Q: What is the target, and what does the design start from?

A: The target is a DUF1659 domain-containing protein from Selenomonas sp., possibly just one domain of it, and the binder is a 91-residue helical minibinder. Every structure and outcome here is a model's prediction, with no binding measurements behind it.

Target: MVVIPQRSRADDDRAALLRYKGGFIMEAKKEDKTCALKLKCVKGQTESGRDVYTMLTFSHVNPEVADGDMFEVAGLIGRLQEMTVADVVRADSASLVAE

Starting binder: SRDRRLFKKMFGLEKYSDITDEFFDVFFDSKKKLKADKSEKVLKKPKSNLKKFVKKMRRKLKNEDPEIVEEMAELFGQTFDTAIENVAKQQ

Backbone model:
Amino acid sequence: MVVIPQRSRADDDRAALLRYKGGFIMEAKKEDKTCALKLKCVKGQTESGRDVYTMLTFSHVNPEVADGDMFEVAGLIGRLQEMTVADVVRADSASLVAE
Amino acid sequence: SRDRRLFKKMFGLEKYSDITDEFFDVFFDSKKKLKADKSEKVLKKPKSNLKKFVKKMRRKLKNEDPEIVEEMAELFGQTFDTAIENVAKQQ
């Protein structure tokens, strides 16, 4: 993809133009980012005493959320549901496209 | 309060703060009653309260993007229904 910026700074933009025209830099960026929070929770135990787990998935998380903030919200959700949260998993997805 | 603020920020619910707080109030009231009485009769009441809340939410948000409203209903429903099932299993 080629983007021709402008004009009033043409000489200083030569490096950026080479980048956009695929000359010297092969860079990619993320597009269509999605984020989900997944909680692995203890829902009970077997007769032998081993933990039984369930996975709770909360989709449509803001992909820009900091991991620490996500971890705190996971704690809130765990308390609301009265389950021991064994694992907190952040699942991010994105398409990679050329710049 | 901080927990609720982070929840709203994480799920993009800052514009819908009042109705999100109402969800938490309905949720905590229902959970407290379930802890006091875990019978099946008590389980029907909390599910009815969730349906009533979601119906109220859809009415208040009728002019919003339907996809956003459905995502909110799914989020609140997942949170509420899972908690009800877990309390019942603790018997």
């Amino acid at each position: 993809m080629v983007v021709i910026p402008q004009r009033s700074r043409a000489d200083d933009d030569r490096a950026a133009l080479l980048r956009y025209k695929g000359g010297f830099i092969m860079e990619a960026k993320k597009e269509d980012k999605t984020c989900a929070l997944k909680l692995k929770c203890v829902k009970g135990q077997t007769e032998s005493g081993r933990d039984v787990y369930t996975m709770l998935t909360f989709s449509h998380v803001n992909p820009e959320v900091a991991d620490g903030d996500m971890f705190e919200v996971a704690g809130l959700i765990g308390r609301l549901q009265e389950m021991t949260v064994a694992d907190v998993v952040r699942a991010d997805s994105a398409s990679l496209v050329a710049e | 309060s901080r927990d609720r603020r982070l929840f709203k920020k994480m799920f993009g619910l800052e514009k819908y703060s009042d109705i999100t707080d109402e969800f938490f109030d309905v949720f905590f009231d229902s959970k407290k009653k379930l802890k006091a009485d875990k019978s099946e009769k008590v389980l029907k009441k909390p599910k009815s309260n969730l349906k009533k809340f979601v119906k109220k939410m859809r009415r208040k948000l009728k002019n919003e993007d339907p996809e956003i409203v459905e995502e909110m209903a799914e989020l609140f429903g997942q949170t509420f229904d899972t908690a009800i099932e877990n309390v019942a299993k603790q018997q």

Q: How does the binder sit?

A: Its first helix lays Leu6, Phe7, Met10 and Phe11 against a largely hydrophobic target surface that includes Phe58, Val61, Val73, Leu76 and Ile77. From its second helix, Phe24, Phe27 and Phe28 gather around target Leu80, while its fourth runs past target Thr57, His60 and Gln81. Salt bridges link binder Arg2 to target Glu72, Asp3 to target Arg79, and Lys31 and Lys35 to target Glu82.

Q: Is predicted binding tighter or looser after F7L in the binder?

A: Neither, really. Phe7 rests on target Leu76 and Ile77, and leucine shifts to Val73 and Leu76. A smaller hydrophobic side chain apparently covers this patch adequately. The starting design is kept.

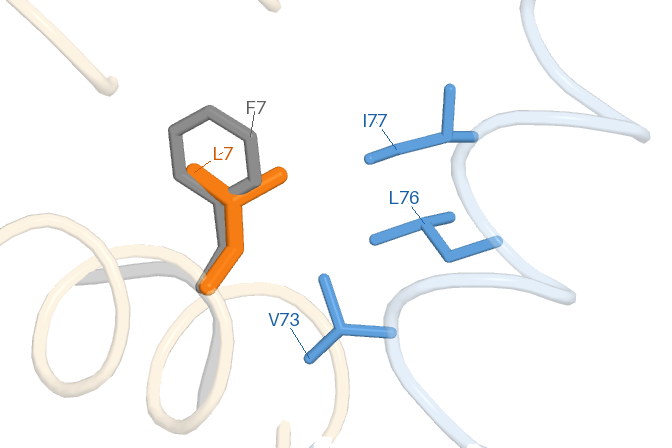
F7L beside target Val73, Leu76 and Ile77, with the old side chain gray, the new one orange and target residues blue. Here and below, any dashes link polar atoms that lie close in one sampled model; the text follows the consensus of the predictions, so the two can differ.

Q: What's the verdict on F11L?

A: Unfavourable, with weaker predicted binding. The Phe11 ring lies against target Phe58 and Val61, whereas leucine only grazes His60 and Val61. It probably lacks the reach and flat face to fill the space.

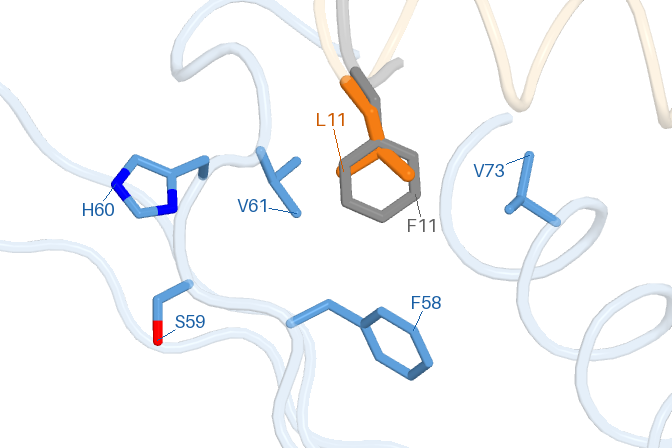
F11L with target Phe58, His60 and Val61.

Q: Would T82N make the binder better?

A: Probably, yes, according to the model, and this becomes the best design so far. Thr82, in the fourth helix, touches target Leu56 and Gln81, yet asparagine makes no lasting contact, so the contacts don't explain the gain.

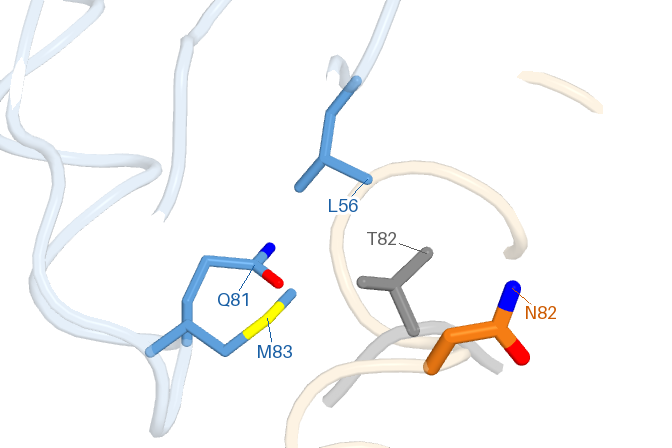
T82N with target Leu56, Gln81 and Met83.

Q: With Asn82 in place, is predicted binding preserved in the F11Y variant?

A: No, it's greatly reduced. Tyrosine sits against target His60 and Val61, giving up Phe58, and binder Thr79 loses a backbone hydrogen bond to target Gln81. The added hydroxyl may be hard to accommodate in this hydrophobic spot.

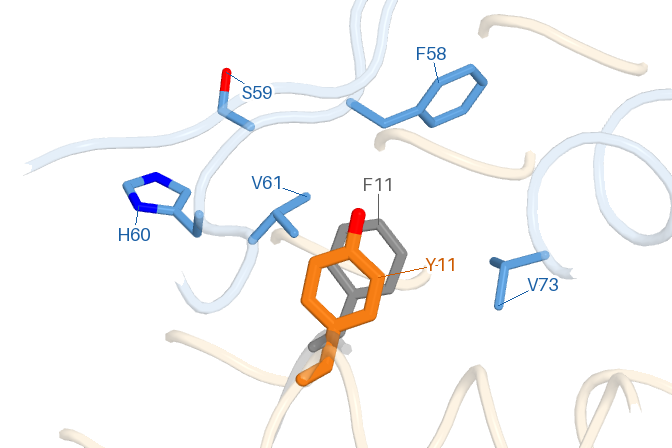
F11Y with target Phe58, His60 and Val61.

Q: Does F7Q tighten or loosen the modelled binding?

A: It loosens it a great deal. In the best design so far, Phe7 covers target Val73, Leu76 and Ile77; with glutamine, the model cannot place the binder reliably. Since leucine is tolerated, the likely problem is a polar amide facing nonpolar side chains.

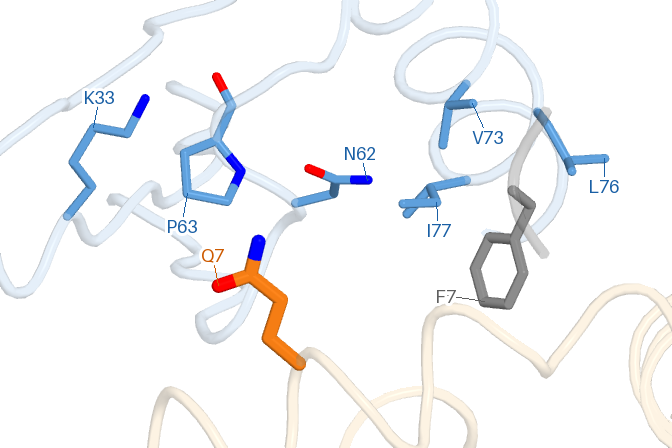
F7Q, laid onto the earlier design's pose, with target Val73, Leu76 and Ile77.

Q: What's the verdict on F11L together with F28L?

A: Very unfavourable, with much weaker predicted binding. Leu11 retains target Phe58 but loses Val61. Phe28 spans target Leu76, Arg79 and Leu80, while Leu28 just brushes Leu80. Shrinking both side chains probably leaves gaps, though the share due to F28L is uncertain.

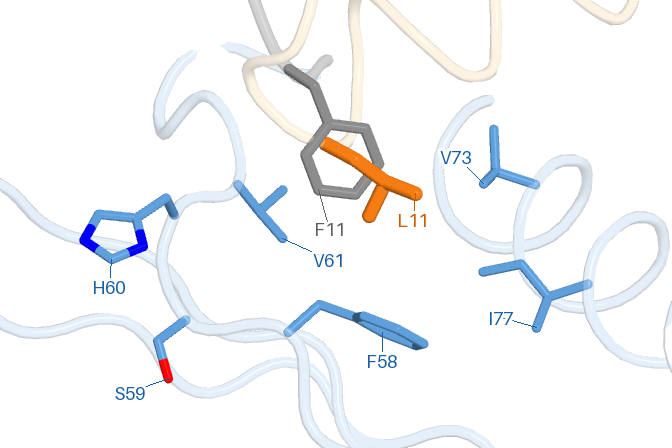
F11L with target Phe58, Val61 and Ile77.

Q: Would L50F improve the binder?

A: Probably not; the prediction looks worse. Position 50, in the third helix, has no regular contact with the target as either residue. The larger ring might disturb the binder's own packing, but the interface offers no explanation.

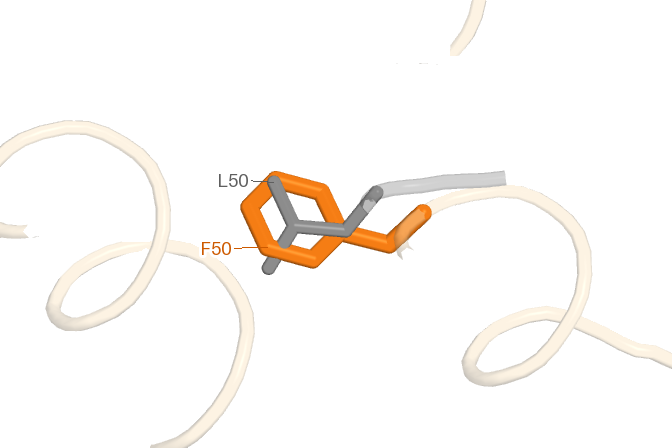
L50F, with no target residue near enough to be drawn.

Q: Does predicted binding hold up in the candidate with D3Y and V87L?

A: No, it falls sharply. Tyr3 still touches target Leu76 but cannot replace Asp3's salt bridge to target Arg79, and binder Phe7 and Phe24 slip off Leu76. Leu87 meets target Glu82 just as valine does. The lost charge pair is a plausible cause, though neither substitution is tested alone.

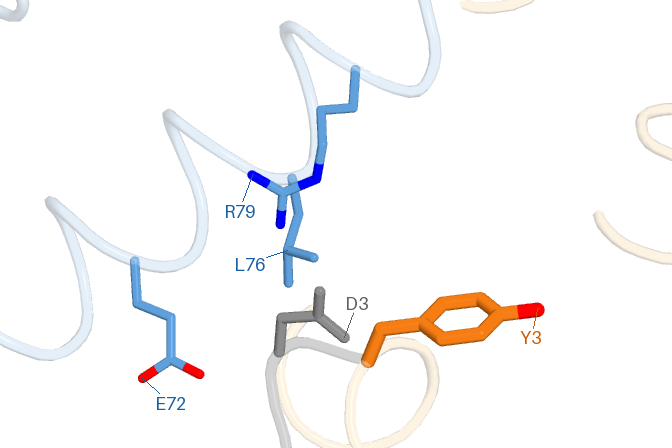
D3Y with target Glu72, Leu76 and Arg79.

Q: Tighter or looser in the model after F7G and F28Y?

A: Far looser, with no trustworthy pose. Glycine removes the side chain covering target Val73, Leu76 and Ile77, and tends to destabilise helices. Tyrosine adds a hydroxyl to the ring that lies on target Leu76, Arg79 and Leu80. Glycine is the likelier culprit, but this candidate can't separate them.

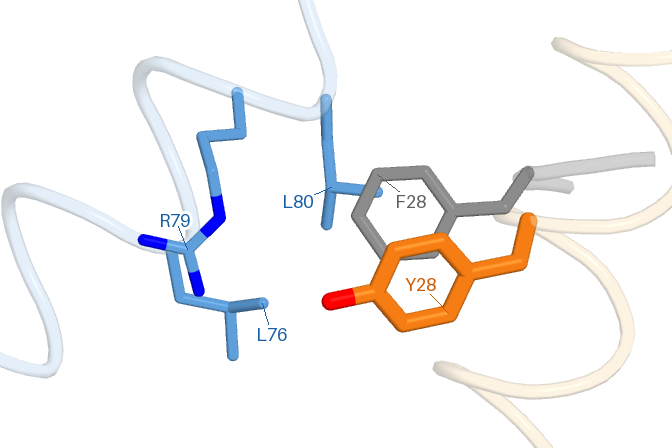
F28Y with target Leu76, Arg79 and Leu80.

Q: How does F80N fare?

A: Unfavourably, with weaker binding expected. Binder Phe80 only skims target Leu80, and asparagine has no stable contact. Elsewhere, binder Met10 loses target Leu37, and Lys31 its salt bridge to target Glu82. That suggests the ring helps hold the binder's helices in position.

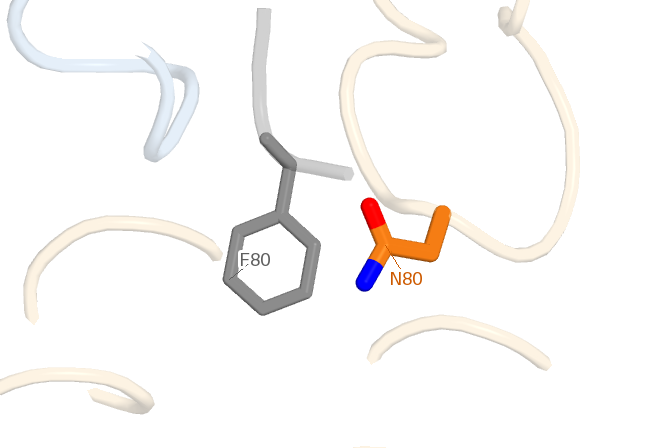
F80N, with the old binder laid onto the new pose and no target residue close enough to be drawn.

Q: Would E71A with T79I make a better binder?

A: Probably, yes: predicted binding improves, and this is now the best design so far. Glu71 has no steady partner in the preceding design, whereas the small Ala71 settles against target His60. Thr79 touches target Ile77 and makes a backbone hydrogen bond to Gln81; Ile79 instead contacts target Phe58 and Leu80, which suit its larger nonpolar side chain. Binder Phe11 also reaches target Ile77, and Asn82 hydrogen-bonds to target Gln81. The credit belongs to the pair.

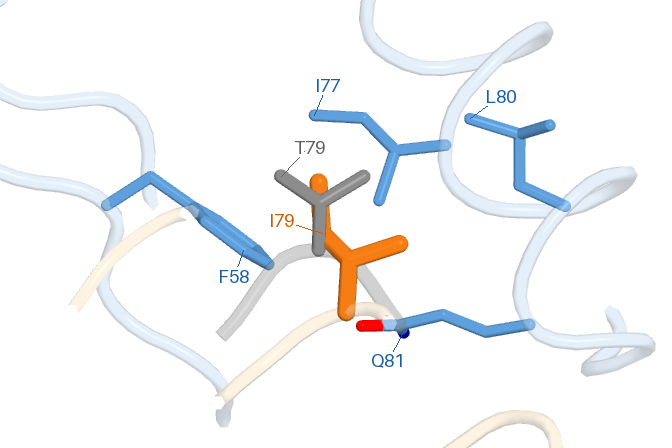
T79I with target Phe58, Ile77, Leu80 and Gln81.

Q: Building on that design, is predicted binding preserved with F11Y and A83E?

A: No, it's much weaker. Tyrosine again moves to target His60 and Val61, abandoning Phe58 and now Ile77 too. Glu83 keeps alanine's contact with target Gln81 but brings a negative charge near target Glu82. Repulsion may contribute, although F11Y is very damaging by itself.

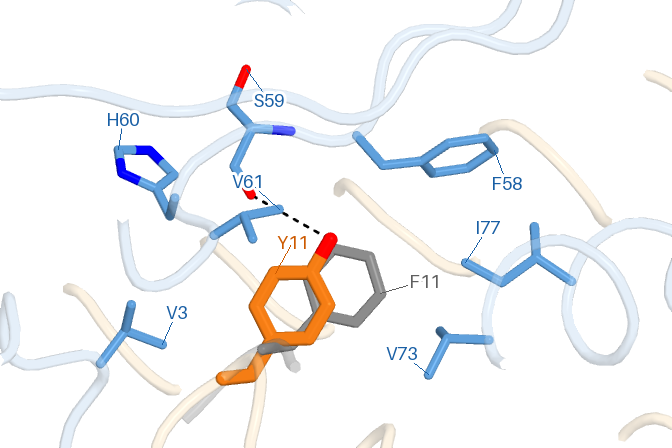
F11Y with target Phe58, His60, Val61 and Ile77.

Q: Is modelled binding tighter or looser after D3E and K51S?

A: About the same, so neither is carried forward. Glu3 retains aspartate's contact with target Leu76 and its salt bridge to Arg79. Neither lysine nor serine at binder position 51 engages the target.

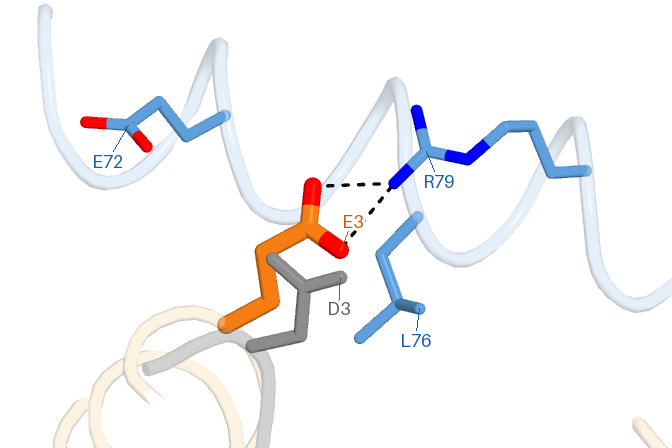
D3E with target Glu72, Leu76 and Arg79.

Q: What's the verdict on F28Y with K35D?

A: Neutral. Predicted binding is essentially unchanged, and neither is kept. Tyr28 rests on target Leu80 as phenylalanine does, which points further to glycine in the earlier pairing. Asp35 turns a salt bridge with target Glu82 into a like-charge encounter, so that bridge appears dispensable.

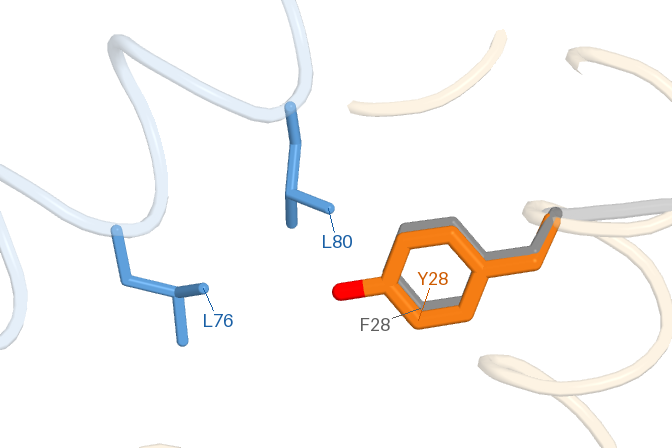
F28Y with target Leu76 and Leu80.

Q: Would F7H and L75V help?

A: Probably not; the prediction looks far worse and yields no dependable pose. Phe7 lies on target Leu76, and binder Leu75 on target Phe58. Histidine is aromatic but more polar, echoing glutamine at this position, while valine shortens the reach toward Phe58. Either could contribute.

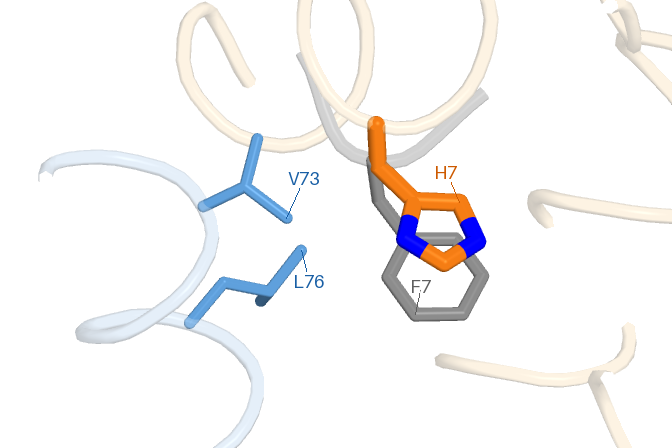
F7H with target Val73 and Leu76.

Q: Is predicted binding preserved with D3E alone?

A: No, it's reduced. The contact with target Leu76 and the bridge to Arg79 survive, but the longer side chain comes near the negatively charged target Glu72. That repulsion could be the cost, though the same substitution is neutral alongside K51S, so the explanation is tentative.

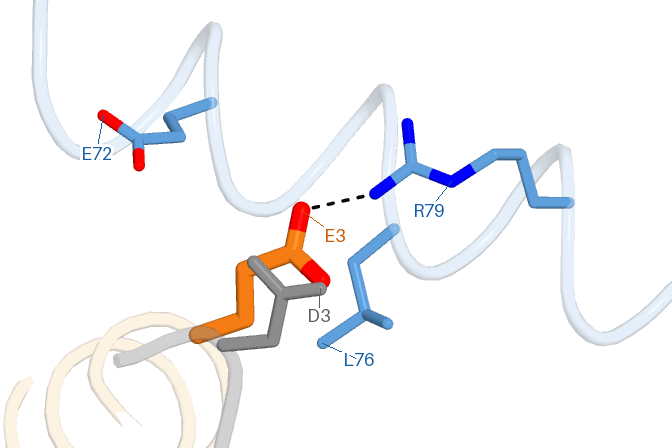
D3E with target Glu72, Leu76 and Arg79.

Q: Does the model show tighter or looser binding after K35M and K89R?

A: Neither, really, and the best design so far stands. Met35 touches target Glu82 without lysine's salt bridge. Arg89 lies against target Lys43 and hydrogen-bonds to its backbone, where Lys89 hardly makes contact, while binder Gln90 loses a hydrogen bond to target Glu82. The gains and losses may cancel, or simply matter little.

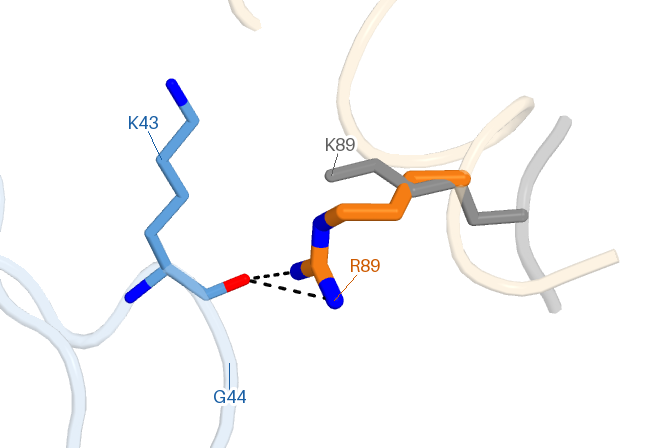
K89R with target Lys43 and Gly44.

Q: What's the verdict on A71R with N82V?

A: Unfavourable, with weaker predicted binding. Arg71 stays on target His60 but adds bulk and charge. Val82 touches target Leu56 and Gln81, as the original threonine does, and cannot make asparagine's hydrogen bond to Gln81. Both threonine and valine branch close to the backbone, which may suit this helix position poorly, but the arginine could equally be responsible.

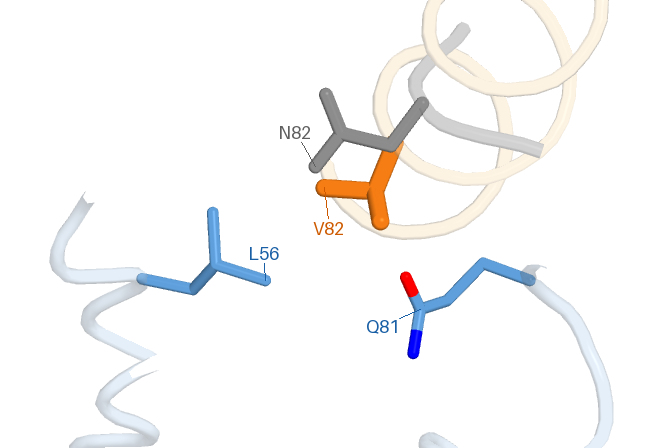
N82V with target Leu56 and Gln81.

Q: Which design comes out best overall?

A: The one carrying T82N, E71A and T79I, all in the fourth helix. It is predicted to bind far better than the starting design, with a confidently modelled interface.

Final binder: SRDRRLFKKMFGLEKYSDITDEFFDVFFDSKKKLKADKSEKVLKKPKSNLKKFVKKMRRKLKNEDPEIVEAMAELFGQIFDNAIENVAKQQ

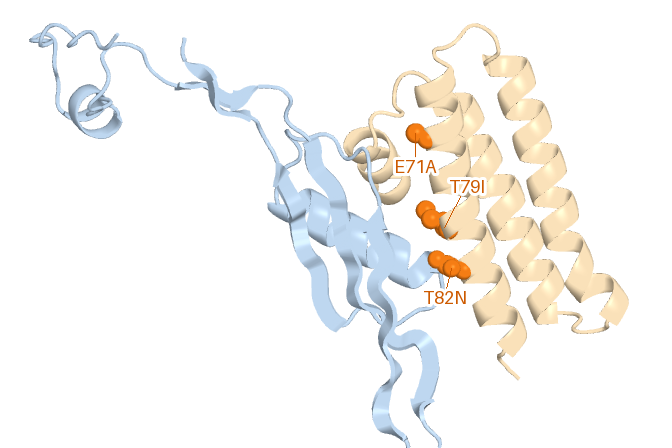
The final complex, with the target pale blue, the binder pale orange and the side chains that differ from the start as orange spheres.

Q: So what does this target want from a binder?

A: The predictions favour hydrophobic cover over target Phe58, Val61, Leu76, Ile77 and Leu80. Binder position 11 does best with phenylalanine, ahead of both leucine and tyrosine. Position 7 accepts phenylalanine or leucine, and position 28 appears to accept either phenylalanine or tyrosine against target Leu80. Met10 stays against target Val61 and Val73, though no substitution tests it.

Along the fourth helix, the model prefers Ala71 and Ile79 as a pair, plus Asn82 beside target Gln81. Aspartate at binder position 3 is the safest partner for target Arg79, while positions 35 and 89 seem forgiving.

The changes to avoid are polar residues or glycine at position 7, a hydroxyl or a smaller side chain at 11, and probably loss of the negative charge at 3. Binder Leu50 and Phe80 are also best retained, since replacing either weakens predicted binding despite their having little or no contact with the target.